Nanobody mutations against a Bacillus DUF1878 family protein

The starting design is a 119-residue nanobody set against a helical face of a DUF1878 family protein from Bacillus. All structures and binding outcomes here are computed, not measured.

Target sequence: MNLNGEKQEVFDLGIELYEFYAAEELKNTDPFFAAARMKLYKSVLALAVNHDDLNEEEMTKIESLEDYEKILSTLPNNHLARRYYQGFQNVTPIIKSCVMADFRVSMQQFWSLIEKVLEKDSD

Starting nanobody: QVQLVESGGGLVQAGGSLRLSCAASGITFSDYSMGWYRQAPGKERELVAGIARVRNFRYYADSVKGRFTISRDNAKNTVYLQMNSLKPEDTAVYYCAALNLQYNLSVYWGQGTQVTVSS

Here is the predicted structure of the unmutated complex.
């Protein structure tokens, strides 16, 4: 599934905003861990850009990877959010465990960035 | 080969203004998002303002909103930070950064310029 031109620009802006927040961490962070977190972020961003009814109620229900996977399971197999999530699932178990240990903090950070992006593109 | 050179820092009284500049070389400037970060003694480096490569979208930390303005001039390969209504809490070393994680997983950093705001 490809994003249309307007949604692609919002997605790219979401990536750029993440880059601003990640910049200091990349200085002192294992590159494989940083890459894995970015794959997870891209999945969440793709979901938010392509899901009209993604809202605060849905976000408050995402407390674990299992919660997130349930949301993804409702989407077509070719959905961009699922494709980015596959990239995250293919990292080594040690890297995956490190990302999972901070999952709730990471999701809160991701969503705060995504909300800023969606506000700028609001109709 | 890649260089980011900050300038415009200095000592200023509270309520005053400074304009920081960061000149970039060795990159295709328009492909990079540009950011200003600061680090006060004993603190972690924090994002102050960013200007995206897409739409020139601007982001500001809450502590500087309304007082600082980020801008870029792609013809001069330069990003600016206009800092108004400066407070002693703004005292820090200010760093310029160039970012495009699609090209690599590293960030280009300047050497920093000191800003000191006296009360």
């Amino acid at each position: 599934m490809n994003l249309n031109g307007e949604k692609q620009e919002v997605f790219d802006l979401g990536i750029e905003l993440y880059e601003f927040y990640a910049a200091e961490e990349l200085k002192n962070t294992d590159p494989f861990f940083a890459a894995a977190r970015m794959k997870l972020y891209k999945s969440v961003l793709a979901l938010a850009v392509n899901h009209d009814d993604l809202n605060e109620e849905e976000m408050t229900k995402i407390e674990s990877l299992e919660d997130y996977e349930k949301i993804l399971s409702t989407l077509p197999n070719n959905h961009l959010a699922r494709r980015y999530y596959q990239g995250f699932q293919n990292v080594t178990p040690i890297i995956k465990s490190c990302v999972m240990a901070d999952f709730r903090v990471s999701m809160q950070q991701f969503w705060s960035l995504i909300e800023k992006v969606l506000e700028k593109d609001s109709d | 080969q890649v260089q980011l050179v900050e300038s415009g820092g200095g000592l200023v009284q509270a309520g005053g203004s400074l304009r920081l500049s960061c000149a970039a070389s060795g990159i295709t400037f328009s492909d990079y998002s540009m950011g200003w970060y600061r680090q006060a003694p004993g603190k972690e480096r924090e994002l102050v303002a960013g200007i995206a490569r897409v739409r020139n979208f601007r982001y500001y930390a809450d502590s500087v909103k309304g007082r600082f303005t980020i801008s870029r001039d792609n013809a001069k390969n330069t990003v600016y930070l206009q800092m108004n209504s400066l407070k002693p809490e703004d005292t820090a070393v200010y760093y310029c950064a160039a970012l495009n994680l699609q090209y690599n997983l590293s960030v280009y950093w300047g050497q920093g310029t000191q800003v000191t705001v006296s009360s």

Numbering runs sequentially along each chain, not by an antibody scheme. The nanobody's CDR2 lies over the target's Leu13, Glu16 and Leu17, CDR3 meets Glu19, Phe20 and Ala23, and framework residues also touch Phe20 and Tyr21. Each design modifies the baseline, the best design so far. Mutated residues are always the nanobody's, and the partners they contact are the target's.

The first design changes phenylalanine 57 to histidine and tyrosine 59 to isoleucine. Phe57 rests on the target's Leu13 and Lys120; Tyr59 touches Leu17 and Lys116 and hydrogen bonds to Tyr21. The variant is predicted to perform on par with the baseline, which stays. His57 keeps only Leu13, while Ile59 meets Leu17 and Phe20, perhaps offsetting the lost contacts.

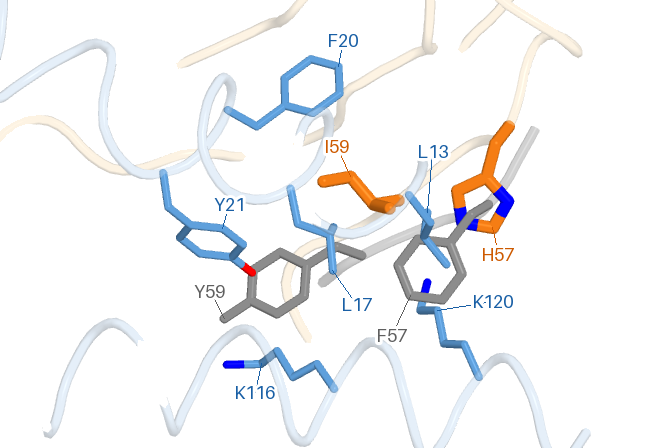
Phenylalanine 57 to histidine and tyrosine 59 to isoleucine near Leu13, Leu17 and Tyr21, with old side chains gray, new ones orange and target residues blue. These views use one predicted model apiece and draw its polar contacts as dashes; a bond that most other predictions lack is treated as absent in the text.

Next come serine 33 to aspartate and tyrosine 59 to aspartate. Ser33 touches the target's Phe20, and Tyr59 spans Leu17, Tyr21 and Lys116. The computed binding call is about unchanged, and neither is kept. Asp59 forms a salt bridge with Lys116, but Asp33 sits near the like charges of Glu16 and Glu19, so the effects may cancel.

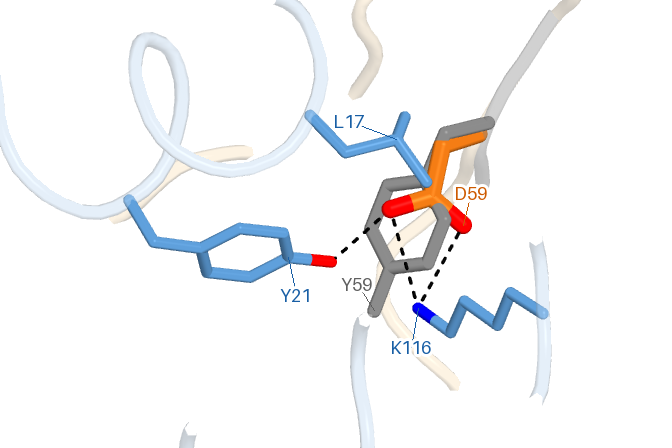
Tyrosine 59 to aspartate beside the target's Leu17, Tyr21 and Lys116.

Another design pairs valine 54 to alanine with leucine 101 to tyrosine. Val54 contacts the target's Glu16, including a backbone hydrogen bond; Leu101 touches Glu19, Leu26 and Met38. Under these mutations, predicted affinity goes down. Ala54 hardly reaches Glu16, and Tyr101 keeps Glu19 but trades Leu26 and Met38 for Ile15. Either loss could be responsible.

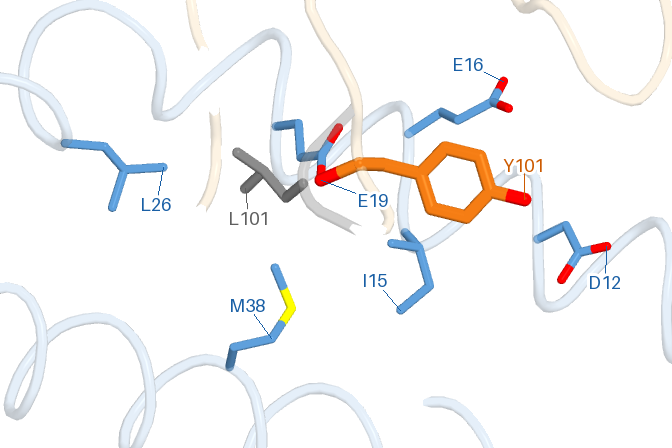
Leucine 101 to tyrosine among the target's Ile15, Glu19, Leu26 and Met38.

Arginine 53 to lysine, tyrosine 59 to isoleucine and leucine 99 to arginine come together. Arg53 forms salt bridges with the target's Glu16 and Glu19, Tyr59 bonds to Tyr21, and Leu99 covers Phe20 and Ala23. This set weakens modelled affinity. Lys53 makes neither bridge despite its charge, and Arg99 leaves Phe20 for Glu19. Ile59 was tolerated earlier, so suspicion falls on the other two.

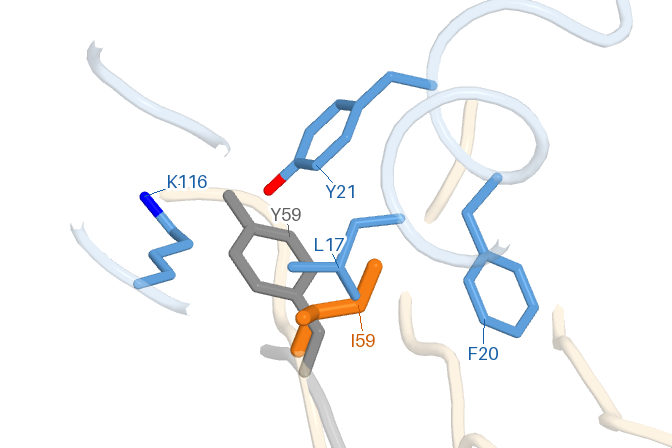
Tyrosine 59 to isoleucine near the target's Leu17, Phe20 and Tyr21.

Alanine 52 to asparagine accompanies arginine 55 to lysine. Ala52 touches the target's Glu16, and Arg55 pairs with Glu9 and Asp121. The predicted interface is about equal to the baseline's, and the pair is dropped. Asn52 hydrogen bonds to Glu16, while Lys55 finds no stable partner, suggesting that the Arg55 salt bridges are dispensable.

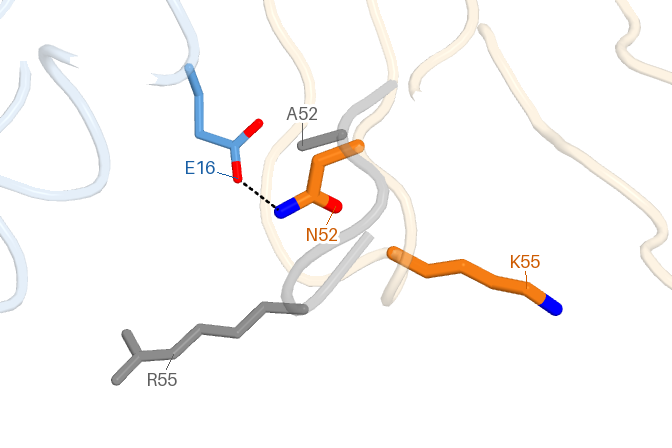
Alanine 52 to asparagine and arginine 55 to lysine with the target's Glu16, the old binder overlaid on the new pose.

The next design takes glycine 50 to lysine, arginine 53 to glutamine and valine 107 to isoleucine. Gly50 grazes the target's Phe20, Arg53 holds Glu16 and Glu19, and Val107 touches Ala23. With these made, binding is predicted to be far poorer. No reliable pose emerges. Lysine may not fit beside Phe20, and glutamine cannot form salt bridges.

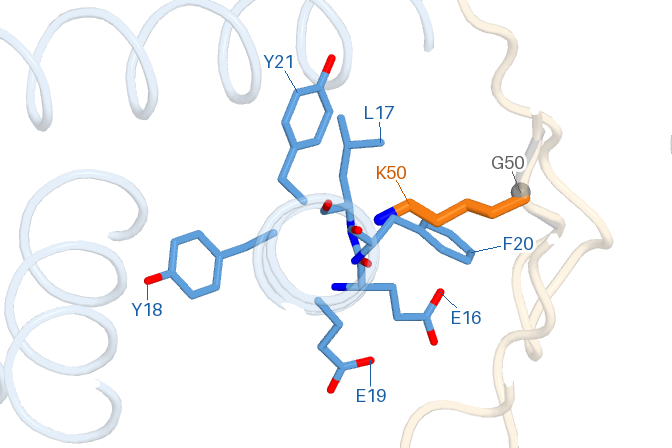
Glycine 50 to lysine near the target's Leu17, Phe20 and Tyr21, overlaid on the earlier pose.

Glycine 35 to alanine joins phenylalanine 57 to methionine and leucine 99 to histidine. Gly35 just brushes the target's Phe20, Phe57 meets Leu13 and Lys120, and Leu99 covers Phe20 and Ala23. The variant is predicted to perform worse than the baseline. Met57 keeps its partners, and Ala35 and His99 both touch Phe20, but the pose shifts and the nanobody's Arg53 and Leu101 lose their bonds to Glu19. Altered packing around Phe20 may be the cause.

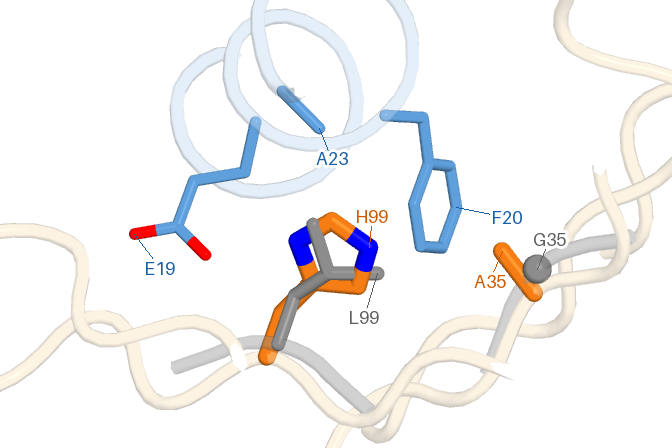
Leucine 99 to histidine and glycine 35 to alanine around the target's Glu19, Phe20 and Ala23.

Then come alanine 52 to isoleucine, leucine 101 to phenylalanine and valine 107 to leucine. Ala52 touches only the target's Glu16, Leu101 reaches Glu19, Leu26 and Met38, and Val107 meets Ala23. The computed binding call is improved, and this becomes the baseline. In a shifted pose, Ile52 spans Leu13, Glu16, Leu17 and Phe20, Phe101 lies on Glu16, Glu19 and Phe20, and Leu107 keeps Ala23. The nanobody's Asp62 gains a salt bridge to Lys116, while its Arg53 loses Glu19. Fuller burial of the hydrophobic patch is a plausible reason, though no mutation is isolated.

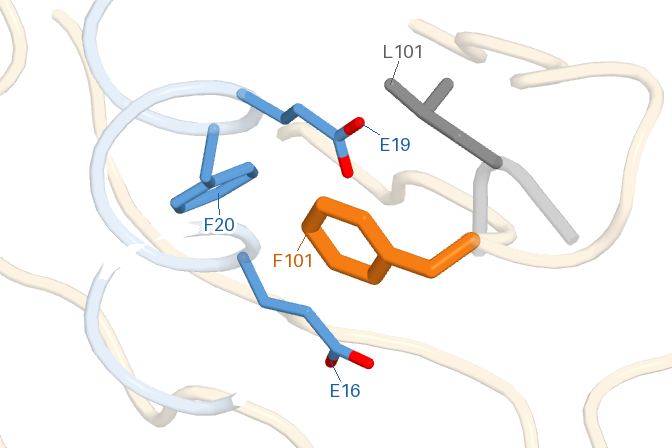
Leucine 101 to phenylalanine by the target's Glu16, Glu19 and Phe20, the old binder overlaid on the new pose.

Valine 54 to isoleucine is paired with arginine 55 to leucine. Val54 now touches the target's Asp12, Leu13 and Glu16; Arg55 bridges to Glu9 but lies near the positive Lys120. Under this pair, predicted affinity goes up, and both are carried forward. Ile54 keeps the same partners with more bulk, and Leu55 rests against Glu9 and Lys120. Relieving the repulsion may outweigh losing the bridge.

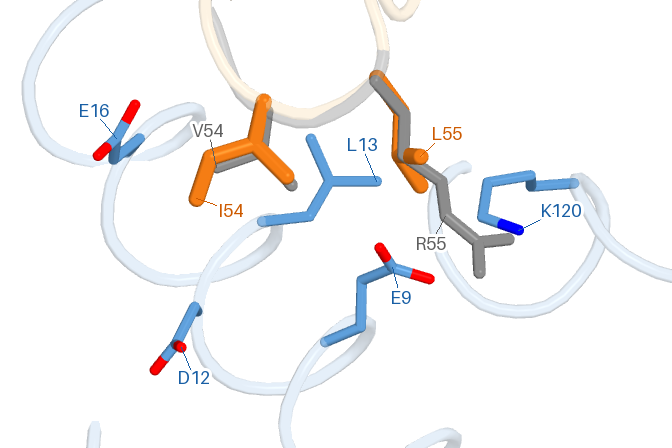
Valine 54 to isoleucine and arginine 55 to leucine near the target's Glu9, Leu13, Glu16 and Lys120.

The following design changes serine 33 to arginine, leucine 55 to isoleucine and phenylalanine 57 to glycine. Ser33 touches the target's Phe20, Leu55 meets Glu9 and Lys120, and Phe57 covers Leu13, Lys116, Val117 and Lys120. The set sharply weakens modelled affinity and yields no dependable pose. Glycine removes a well-packed ring, and arginine may crowd Phe20.

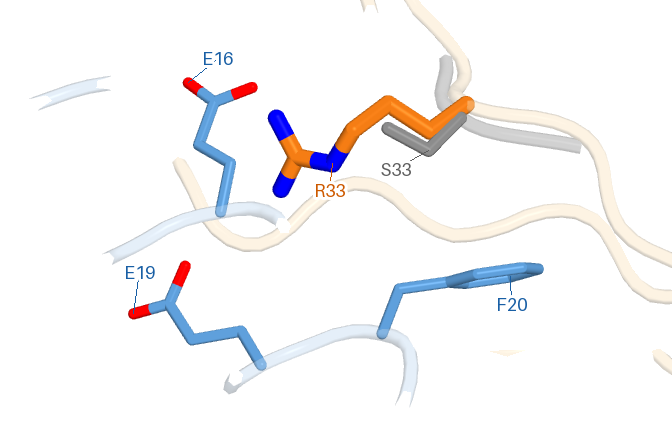
Serine 33 to arginine near the target's Glu16, Glu19 and Phe20, overlaid on the earlier pose.

Phenylalanine 101 to histidine comes with leucine 107 to isoleucine. Phe101 lies on the target's Glu16 and Glu19, and Leu107 on Ala23. The predicted interface is better than the baseline's, so both stay. His101 keeps Glu16 and hydrogen bonds to Glu19, Ile107 scarcely reaches Ala23, and the backbone of the nanobody's Ile54 bonds to Glu16. A small polar ring probably suits these glutamates better than a nonpolar one.

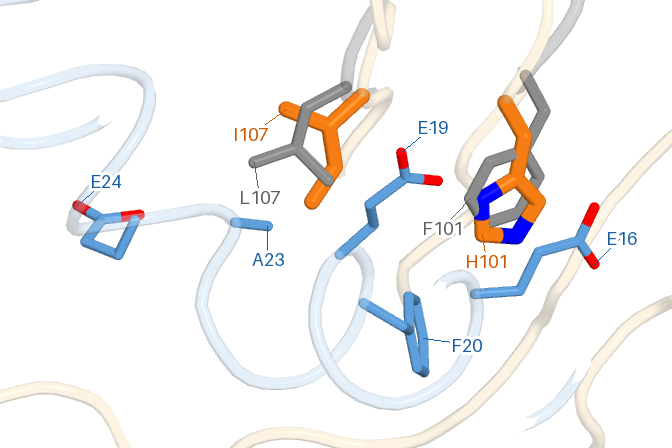
Phenylalanine 101 to histidine and leucine 107 to isoleucine near the target's Glu16, Glu19 and Ala23.

Next are tyrosine 59 to valine and leucine 105 to isoleucine. Tyr59 touches the target's Leu17, Tyr21, Leu113 and Lys116, and Leu105 touches Glu19. With both made, binding is expected to be comparable, and the baseline stands. Val59 retains only Tyr21, while Ile105 adds Ala23 and the nanobody's Arg45 bridges to Glu24. Position 59 again looks tolerant.

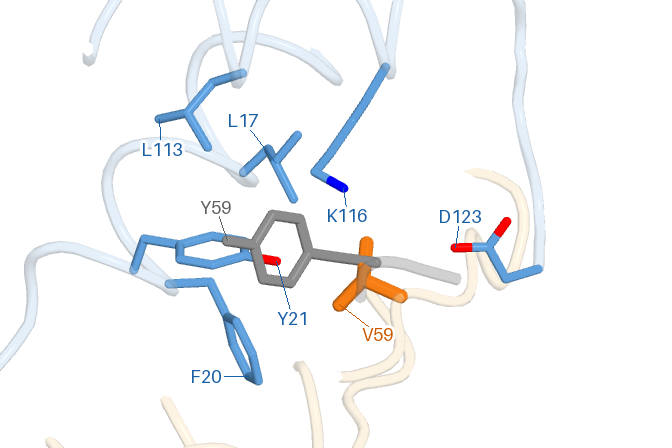
Tyrosine 59 to valine beside the target's Leu17, Tyr21, Leu113 and Lys116.

Isoleucine 52 to tryptophan joins arginine 53 to tyrosine. Ile52 nestles among the target's Leu13, Glu16, Leu17 and Phe20, and Arg53 bridges to Glu16. The variant is predicted to perform far worse than the baseline, with no trustworthy pose. Tryptophan may overfill the site, and tyrosine lacks the positive charge.

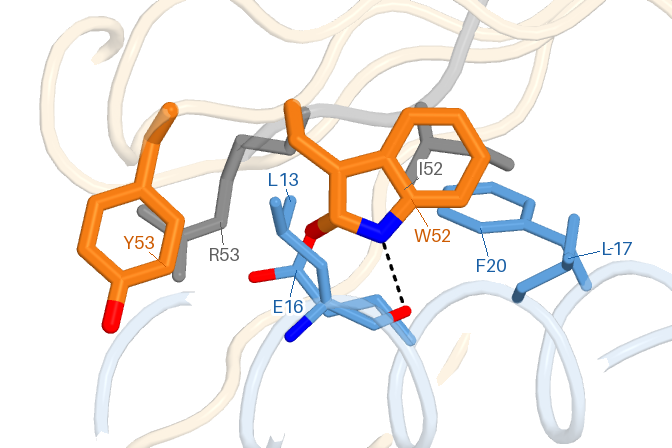
Isoleucine 52 to tryptophan and arginine 53 to tyrosine with the target's Leu13, Glu16, Leu17 and Phe20.

Another design combines arginine 53 to lysine with leucine 99 to tryptophan. Arg53 pairs with the target's Glu16, and Leu99 touches Glu19 and Phe20. The computed binding call is weakened. Trp99 adds Ala23, but Lys53 hardly meets Glu16, and the nanobody's Ile54 loses its backbone bond there. Lysine seems a poor substitute for arginine's broad, flat charged group, though tryptophan may contribute.

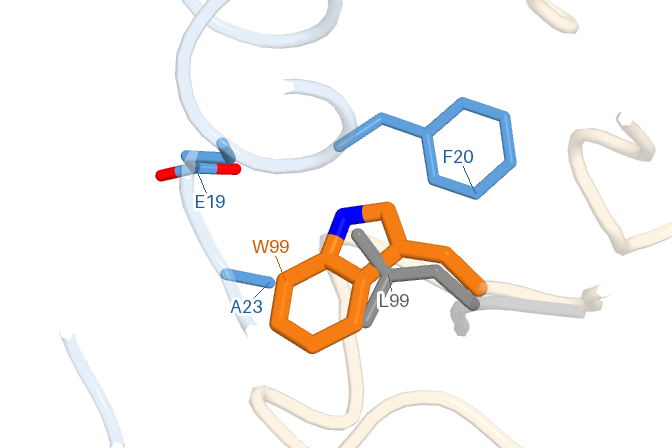
Leucine 99 to tryptophan against the target's Glu19, Phe20 and Ala23.

Arginine 53 to serine comes with leucine 55 to phenylalanine. Arg53 bridges to the target's Glu16, and Leu55 touches Glu9 and Lys120. Under these mutations, predicted affinity drops steeply. Ser53 hydrogen bonds to Glu16 and Phe55 keeps both partners. The lost salt bridge is the likeliest cause, though the contacts hardly explain so large a fall.

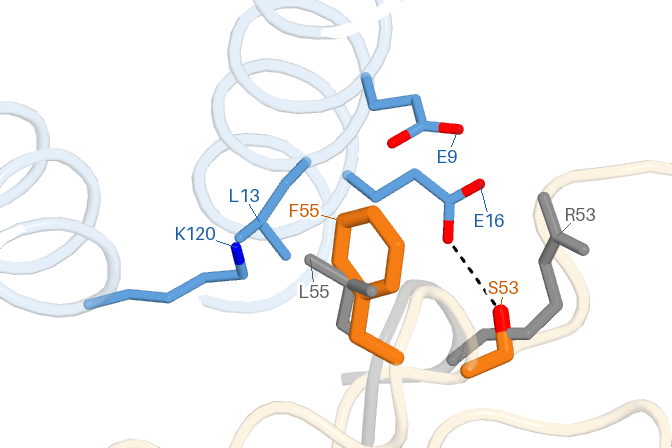
Leucine 55 to phenylalanine and arginine 53 to serine near the target's Glu9, Glu16 and Lys120.

Isoleucine 52 to alanine, histidine 101 to leucine and leucine 105 to aspartate are combined. Ile52 covers the target's Leu13, Leu17 and Phe20, His101 bonds to Glu19, and Leu105 touches Glu19. The set greatly weakens modelled affinity, and no convincing pose appears. The two reversions probably give up packing and a hydrogen bond, while aspartate may repel Glu19.

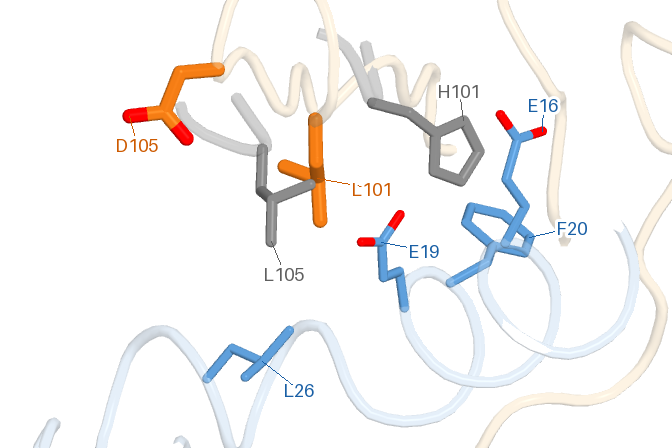
Histidine 101 to leucine and leucine 105 to aspartate near the target's Glu16, Glu19 and Leu26, overlaid on the earlier pose.

The best design carries Ile52, Ile54, Leu55, His101 and Ile107. It is predicted to bind far better than the start, with a confidently modelled interface.

Final nanobody: QVQLVESGGGLVQAGGSLRLSCAASGITFSDYSMGWYRQAPGKERELVAGIIRILNFRYYADSVKGRFTISRDNAKNTVYLQMNSLKPEDTAVYYCAALNHQYNLSIYWGQGTQVTVSS

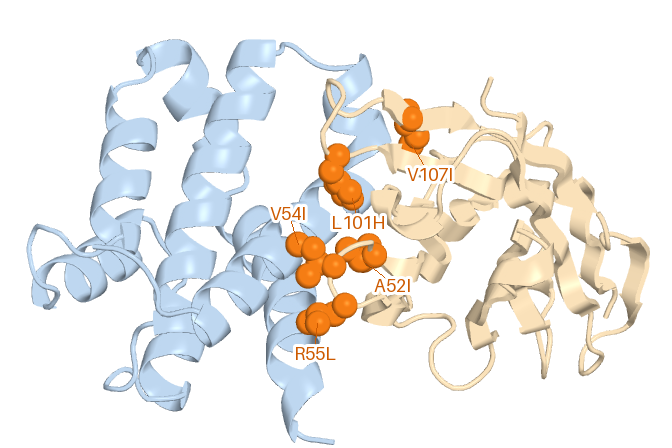
The final complex, with the target pale blue, the binder pale orange and side chains differing from the start as orange spheres.

The predictions favor close hydrophobic cover of the target's Leu13, Leu17 and Phe20, with polar partners for Glu16 and Glu19. On the nanobody, that means mid-sized aliphatic side chains at 52, 54, 55 and 99, phenylalanine at 57, arginine at 53 for Glu16 and histidine at 101 for Glu19, while Tyr37 and Leu47 flank Phe20. Position 59 accepts varied chemistry. Every design replacing Arg53 or Leu99 fares worse, although always alongside other mutations. With the same caveat, the predictions disfavor long charged residues at 33 or 50, tryptophan at 52, glycine at 57 and aspartate at 105.